The target is a response regulatory domain-containing protein from Sphingomonadaceae.

Target sequence: MQNATTPSSRQKIGVSLVDGDSTIRHARQLMLRSEDYDVRSYATCAALLADPRSRDYPCLILDLEMEDIDGPALLREMRASGWRGKAILLDGLNPGIAMLIEAERHGDTVFARNIGDRALLTAIEASIDHSWAGWNAEG

Starting minibinder: SFDPENGTLEEYKEEGAKLIEYFRSLGGSDFLVDNFRLSFRIAENAEQARKYFYLLVQMVEEAERKAAEAAQ

This is the structural model for those sequences.
């Protein structure tokens, strides 16, 4: 029997947002919530790590231009504690291949930090859906 | 005629697509290929596209070095 019931209680997709800039963090949180995401935001990596609910959220948006950030170390610790989601890493003016190589190991993605709202929404959908074929040109 | 320091958004997208296919031919992973394709698709201006393009160039150079080492 086809399950014709679209559960009205379906949970919103969880997105964790880590950004040290309170203005950017607040604006993105509001934008993502307006798109029906369940958003938890954090000013620091330590705050993310301390919140056990973060391990249940499939998408992590991480600002790599935060002070004293070690993105790879944060992601290793998150994954060591049971997190199975994927990160969207927002890299600034000093992007490097080391970050791309590390991100590839876990299926994480890297985009420009000045990414606009619509592009960020597209990136989130691609990350969560696991269906990159819908975003690639036929090849 | 393409100037990678001063390209337009559309020039970076076109040249990026060509460079992605070359990266793939060097053994670039499907995941990175997909990530670069998405990056160029969602790039909103030449500044963003140029950053993605330069990252892609660095990845191609790394893939070329690895391919040369594997052939030795």
């Amino acid at each position: 029997m086809q399950n014709a019931t679209t559960p009205s209680s379906r949970q919103k997709i969880g997105v964790s947002l880590v950004d040290g800039d309170s203005t950017i963090r607040h604006a993105r949180q509001l934008m993502l919530r307006s798109e029906d995401y369940d958003v938890r935001s954090y000013a620091t990596c330590a705050a993310l790590l301390a919140d056990p609910r973060s391990r249940d959220y499939p998408c992590l948006i991480l600002d790599l231009e935060m002070e004293d950030i070690d993105g790879p170390a944060l992601l290793r610790e998150m994954r060591a504690s049971g997190w199975r989601g994927k990160a969207i890493l927002l890299d600034g003016l000093n992007p490097g291949i080391a970050m791309l190589i590390e991100a590839e190991r876990h299926g994480d993605t890297v985009f420009a930090r000045n990414i606009g709202d619509r592009a960020l929404l597209t990136a989130i959908e691609a990350s969560i859906d696991h269906s990159w074929a819908g975003w690639n040109a036929e090849g | 005629s393409f100037d990678p320091e001063n390209g337009t958004l559309e020039e970076y997208k076109e040249e990026g697509a060509k460079l992605i296919e070359y990266f793939r031919s060097l053994g670039g992973s499907d995941f990175l290929v997909d990530n670069f394709r998405l990056s160029f698709r969602i790039a909103e201006n030449a500044e963003q596209a140029r950053k993605y393009f330069y990252l892609l160039v660095q990845m191609v150079e790394e893939a070329e070095r690895k391919a040369a080492e594997a052939a030795q």

Nothing here is measured in the lab: every structure is computed, and each effect is judged from the predicted interface.

The predicted effect of F31L on affinity is detrimental. In the starting design, Phe31 on the binder's second helix lies against the target's Glu104, Gly107, Asp108, Thr109 and Trp132. With leucine there, the binder cannot be placed reliably on the target. Leucine is still hydrophobic, but it probably cannot cover this patch as the broad, flat ring does.

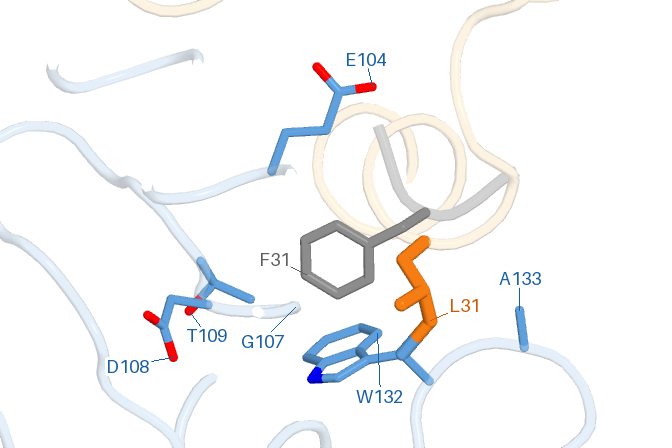
F31L beside target Glu104, Gly107, Asp108, Thr109 and Trp132, with the old side chain gray, the new one orange and target residues blue. Throughout, dashed lines are the polar contacts of just the one model drawn; the text goes by what most predictions agree on, which may be fewer bonds.

If the binder carries Y52I, it is expected to bind less strongly. Tyr52, on the third helix, rests on the target's Phe111 and Ala112 and hydrogen-bonds to the Ala112 backbone. The isoleucine variant has no dependable binding pose. Isoleucine lacks both the ring and the hydroxyl, so either loss could be responsible.

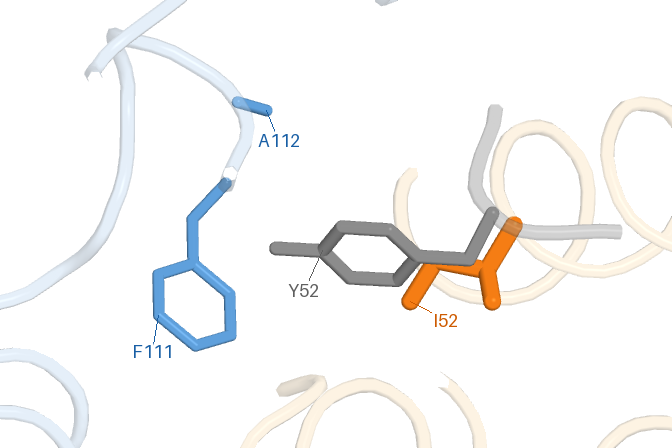
Y52I with target Phe111 and Ala112.

The L32E variant is predicted to bind far less strongly than the incumbent, the best design so far, which is still the starting sequence. Leu32, on the second helix, touches the target's Glu104. Glutamate would put a negative charge beside that acid, and repulsion is a plausible reason why no convincing complex emerges.

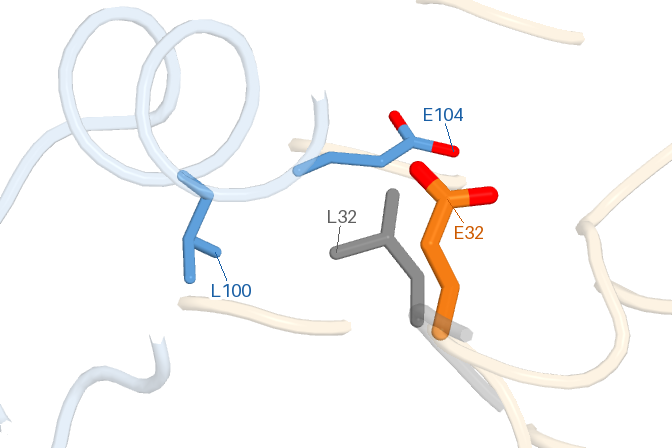
L32E superimposed on the incumbent's pose, with target Leu100 and Glu104.

The modelled effect of S29N on binding is unfavorable. Ser29 sits in the loop before the binder's second helix and hydrogen-bonds to the target's Glu104. Asparagine can also donate a hydrogen bond, yet the variant's placement is uncertain. Its longer side chain may not present the donor at the distance and angle that serine does.

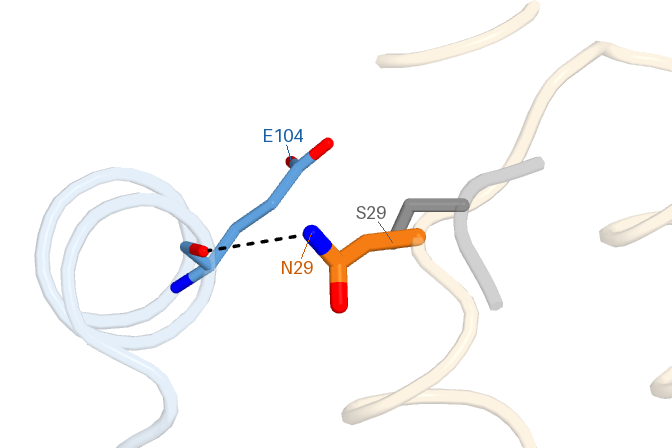
S29N next to target Glu104.

The binder bearing S29H is computed to engage the target much less tightly than the incumbent. A bulky ring replaces the small hydroxyl that reaches the target's Glu104, and again no reliable pose results. Together, the two substitutions suggest that this loop position needs a compact donor and that polarity alone is insufficient.

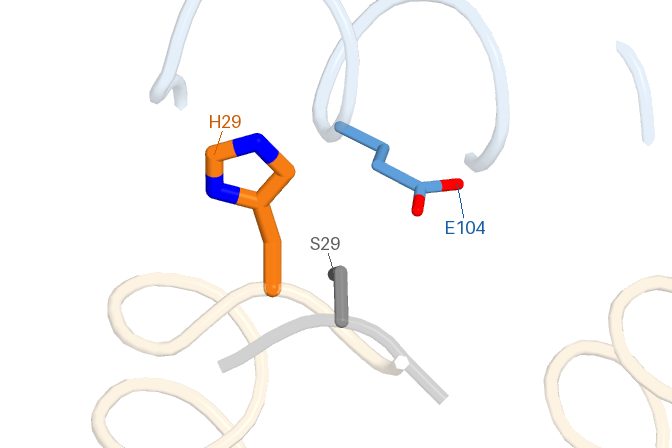
S29H next to target Glu104.

For Q48E, the expected effect on affinity is harmful. Gln48, on the third helix, hydrogen-bonds to the backbone of the target's Asn114. Glutamate has nearly the same shape, but it is charged and cannot donate a hydrogen bond to a backbone carbonyl. That difference may explain why this variant finds no well-defined position on the target.

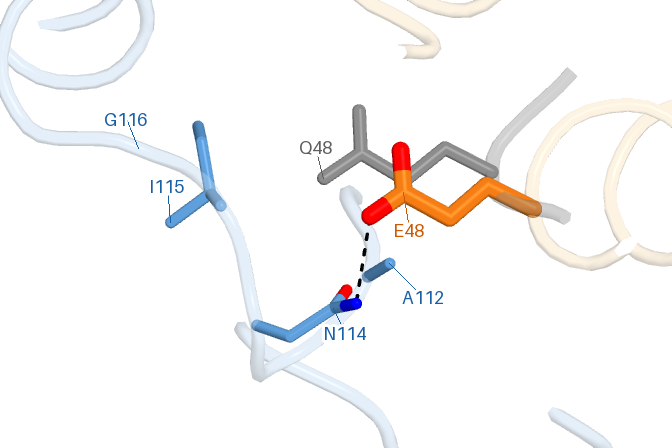
Q48E with target Ala112, Asn114, Ile115 and Gly116.

With E62Y, the binder is predicted to bind much more strongly. Glu62, on the third helix, touches only the target's Ile97, whereas tyrosine covers both Ile97 and Ile101. An aromatic ring is likely a better partner for these nonpolar helical residues than a carboxylate, which is costly to remove from water. Elsewhere, binder Tyr52 gains contact with target Leu93, while Ser39 leaves target Phe111 and Leu55 leaves target Pro95. This variant becomes the incumbent.

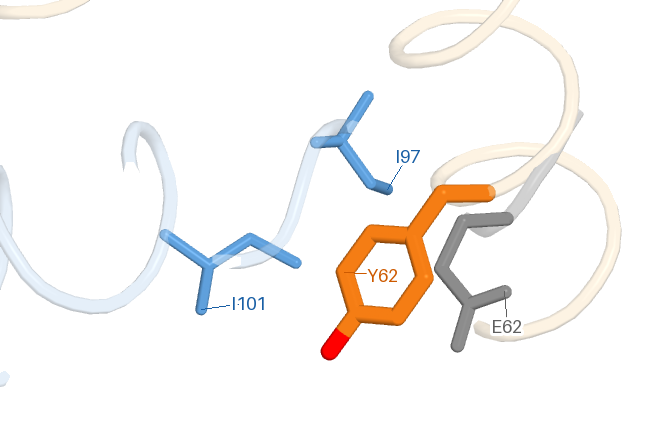
E62Y with target Ile97 and Ile101.

Built on that design, the F31R variant is modelled as a weaker binder than the incumbent. Phe31 contacts the target's Glu104, Gly107, Asp108 and Trp132. Arginine keeps the first two and adds a hydrogen bond to the Glu104 backbone, but gives up the others. The binder's Leu32, Asn35 and Lys51 also lose contacts, although Leu55 regains target Pro95. In this setting, the new bond apparently does not repay the lost packing, and Phe31 stays.

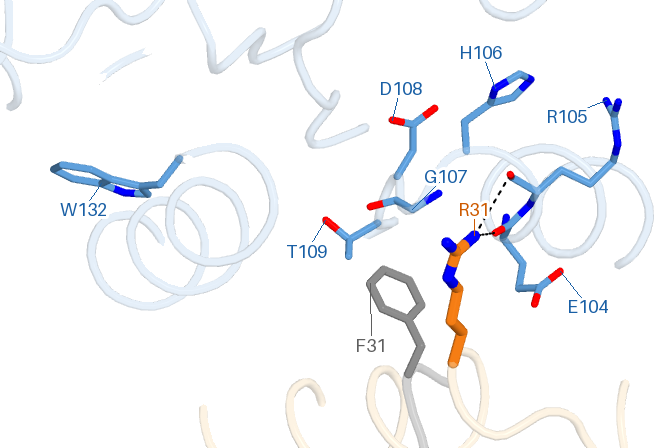
F31R among target Glu104, Arg105, His106, Gly107, Asp108, Thr109 and Trp132.

The computed effect of F31D on binding is strongly detrimental. Aspartate keeps none of the ring's contacts and only grazes the target's His130. Binder Leu32 and Phe36 both come off target Leu100, and Tyr52 comes off target Leu93, with some new packing by Lys51 and Leu55. A short, acidic side chain seems poorly suited to a broad patch that includes the target's own Glu104 and Asp108.

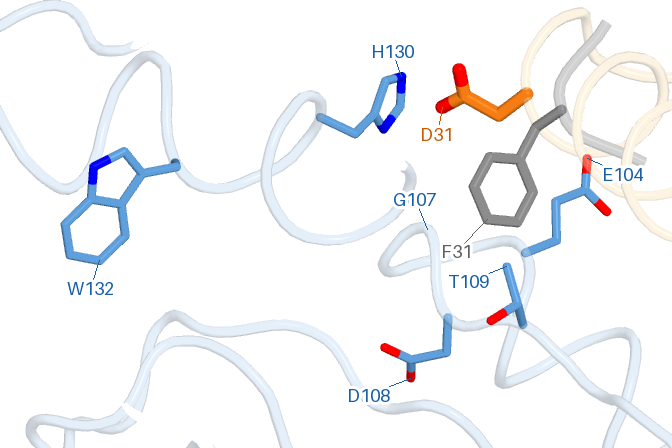
F31D among target Glu104, Gly107, Asp108, Thr109, His130 and Trp132.

The binder bearing L32S is predicted to hold the target more tightly than the incumbent does. Leu32 touches the target's Leu100 and Glu104, while serine touches only Glu104, and the pose shifts. Binder Asn35 now hydrogen-bonds to the backbones of target Gly107 and Asp108. Phe31 trades target Glu104 and Asp108 for His130, and Phe36 leaves target Leu100. A small, uncharged side chain may let the second helix settle into a better position, even at the cost of some hydrophobic contact. Ser32 is carried forward alongside Tyr62.

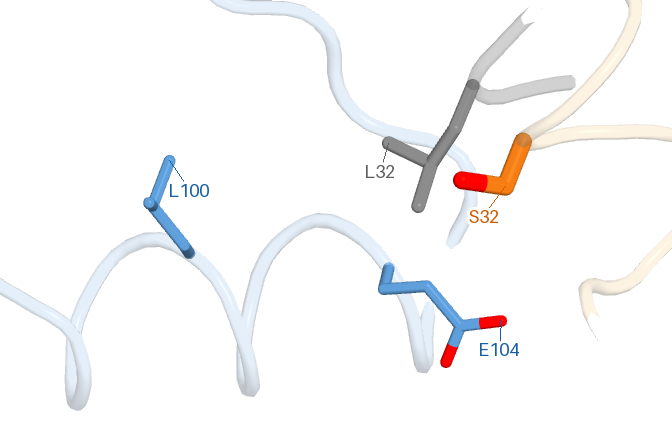
L32S with target Leu100 and Glu104.

The predicted effect of Y52I on affinity, in this new background, is severely detrimental. Tyr52 still lies on the target's Phe111 and Ala112 and bonds to the Ala112 backbone, and with isoleucine the complex is again poorly defined. Seeing a loss in two backgrounds suggests that the tyrosine is an anchor for which the changes at positions 32 and 62 cannot compensate.

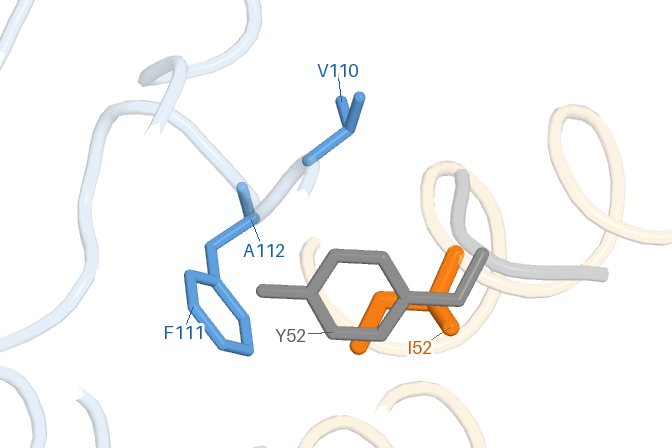
Y52I with target Val110, Phe111 and Ala112.

If L38I is introduced, the binder is expected to bind far less strongly. Leu38, on the second helix, sits against the target's Phe111. Isoleucine keeps that contact, but the binder moves. Its Asn35 exchanges backbone hydrogen bonds to target Gly107 and Asp108 for one to Val110, and its Ser39 loses target Phe111. Binder Ser29 and Ile42 gain packing on target Glu104 and Ile115, respectively. Branching closer to the backbone may alter how the helix seats, though these exchanges do not fully explain so large a loss.

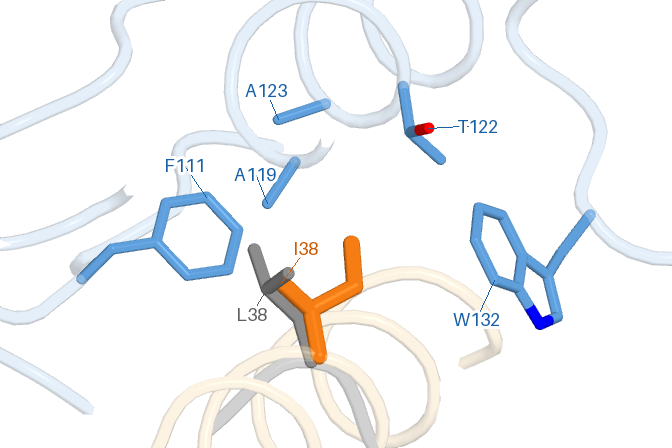
L38I with the previous binder overlaid on the variant's pose, showing target Phe111, Ala119, Thr122, Ala123 and Trp132.

The L38E variant is computed to bind much more weakly than the incumbent. Glutamate brings a charge to the spot where leucine meets the target's Phe111 ring, and no trustworthy pose is found. Burying a carboxylate there is probably costly. Taken with the isoleucine result, this suggests that the position depends on shape as well as hydrophobicity.

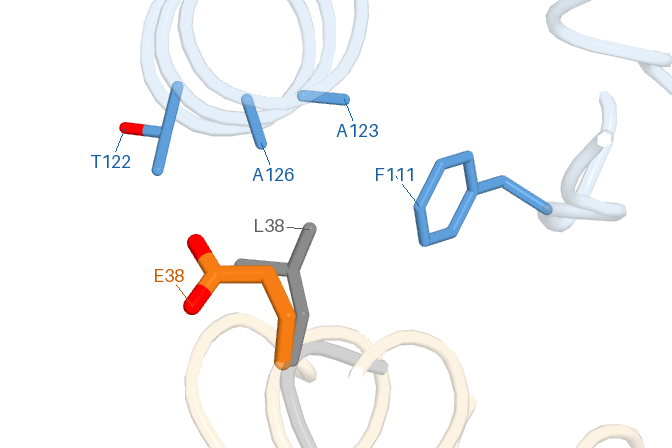
L38E superimposed on the incumbent's pose, with target Phe111, Thr122, Ala123 and Ala126.

The modelled effect of F31R on binding, now with Ser32 next door, is favorable. In this incumbent, Phe31 touches only the target's Gly107 and His130. Arginine keeps Gly107 but comes near the like charge of target Lys86, and binder Asn35 loses its bond to the target's Asp108 backbone. These contacts do not explain the gain. Still, the earlier F31R variant differs from this one only at position 32, so the mutation's effect depends on that neighbor. Perhaps the ring has less to offer once the pose has shifted. Arg31 joins the incumbent.

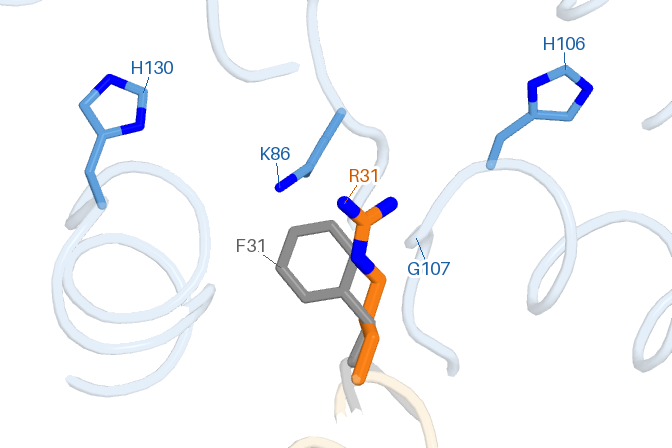
F31R with target Lys86, His106, Gly107 and His130.

The binder bearing L55M is expected to engage the target more tightly than the incumbent. On the third helix, methionine touches the same target residues as leucine: Pro95, Leu100 and Val110. Nearby, binder Gln58 swaps a hydrogen bond to target Asn94 for bonds to the backbones of Pro95 and Ile97, and binder Lys51 loses its salt bridge to target Asp91. The flexible, unbranched methionine may fit this hydrophobic patch more comfortably and let Gln58 reach its new partners. Met55 is kept.

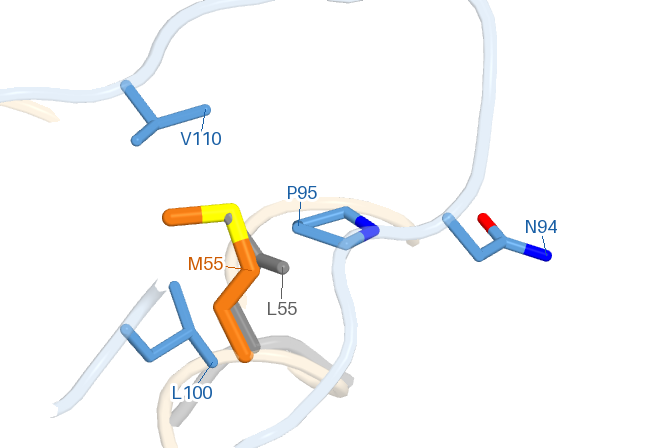
L55M with target Asn94, Pro95, Leu100 and Val110.

For E44H, the computed effect on affinity is unfavorable. Glu44, in the loop between the binder's second and third helices, hydrogen-bonds to the backbone of the target's Gly116 and touches Ala119. Histidine makes no lasting contact with the target. Binder Gln48 gains a bond to the target's Asn114 backbone, while Leu38 loses target Ala126. A carboxylate is a good acceptor for a backbone NH, and the histidine ring probably cannot reproduce that geometry.

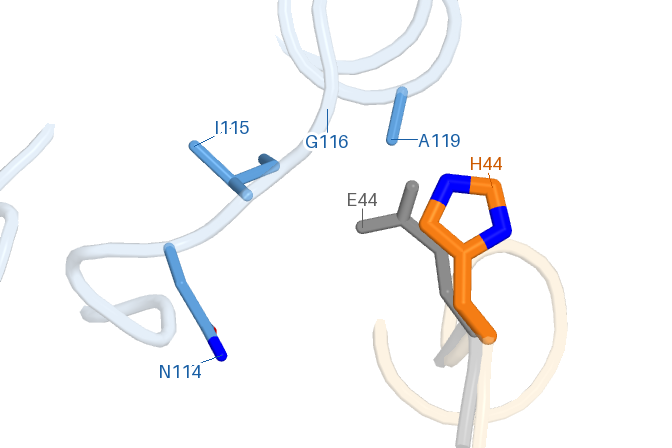
E44H with target Asn114, Ile115, Gly116 and Ala119.

If the binder takes on S32D, it is predicted to bind far less strongly. By this stage, Ser32 hydrogen-bonds to the target's Glu104. Aspartate would replace that donor with a negative charge, and the variant cannot be placed with any confidence. The result echoes L32E: both acids fare badly here, consistent with repulsion from Glu104.

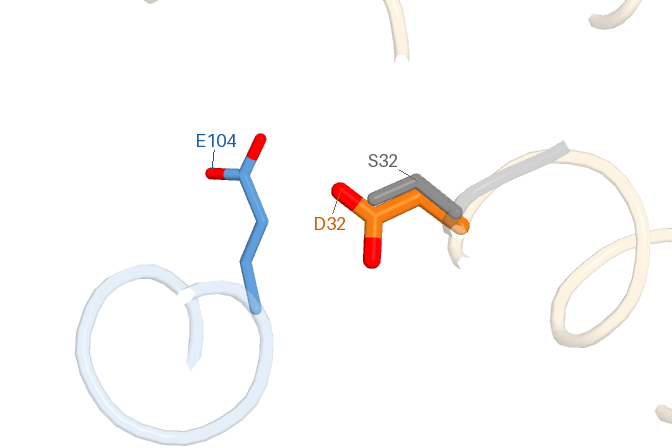
S32D next to target Glu104.

The best design overall combines E62Y, L32S, F31R and L55M. It is predicted to bind much more strongly than the starting design, and its interface is modelled with confidence.

Final minibinder: SFDPENGTLEEYKEEGAKLIEYFRSLGGSDRSVDNFRLSFRIAENAEQARKYFYMLVQMVEYAERKAAEAAQ

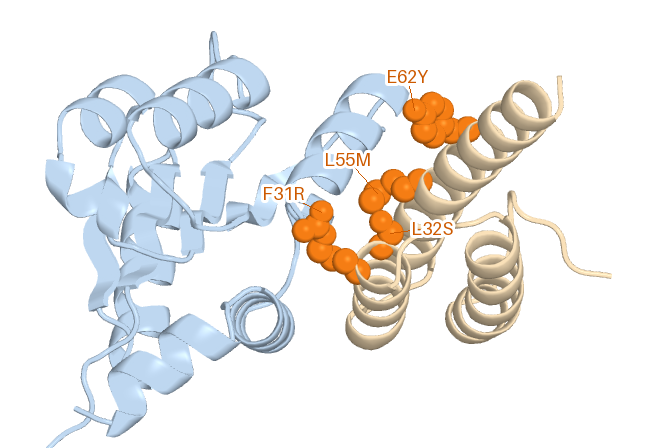
The whole final complex, with the target pale blue, the binder pale orange and the side chains that differ from the start as orange spheres.

The predictions favor a binder that covers two nonpolar regions of this target. One centers on the target's Phe111 and Ala112. Here binder position 52 favors tyrosine, which supplies both a ring and a hydrogen bond to the target's backbone, and position 38 favors leucine. Binder Ile42 extends this packing to target Ala119 and Thr122, though no substitution tests it. The other region comprises the target's Pro95, Ile97, Leu100, Ile101 and Val110. It favors a flexible methionine at binder position 55 and a large aromatic side chain at 62, where tyrosine gives the largest predicted gain.

Around these regions, the predictions favor well-placed hydrogen bonds. The target's Glu104 is best met by small, neutral donors, the serines at binder positions 29 and 32. With Ser32 present, arginine suits position 31, and in the final complex it bonds to the backbones of target Glu104 and Arg105. With Leu32, phenylalanine does better. Binder Glu44 and Gln48 secure the target's loop at Gly116 and Asn114.

The predictions argue against acidic side chains at binder positions 31, 32, 38 and 48, bulkier donors at 29, and histidine at 44. They also discourage seemingly mild hydrophobic swaps, namely isoleucine at 38 or 52 and, in the starting background, leucine at 31.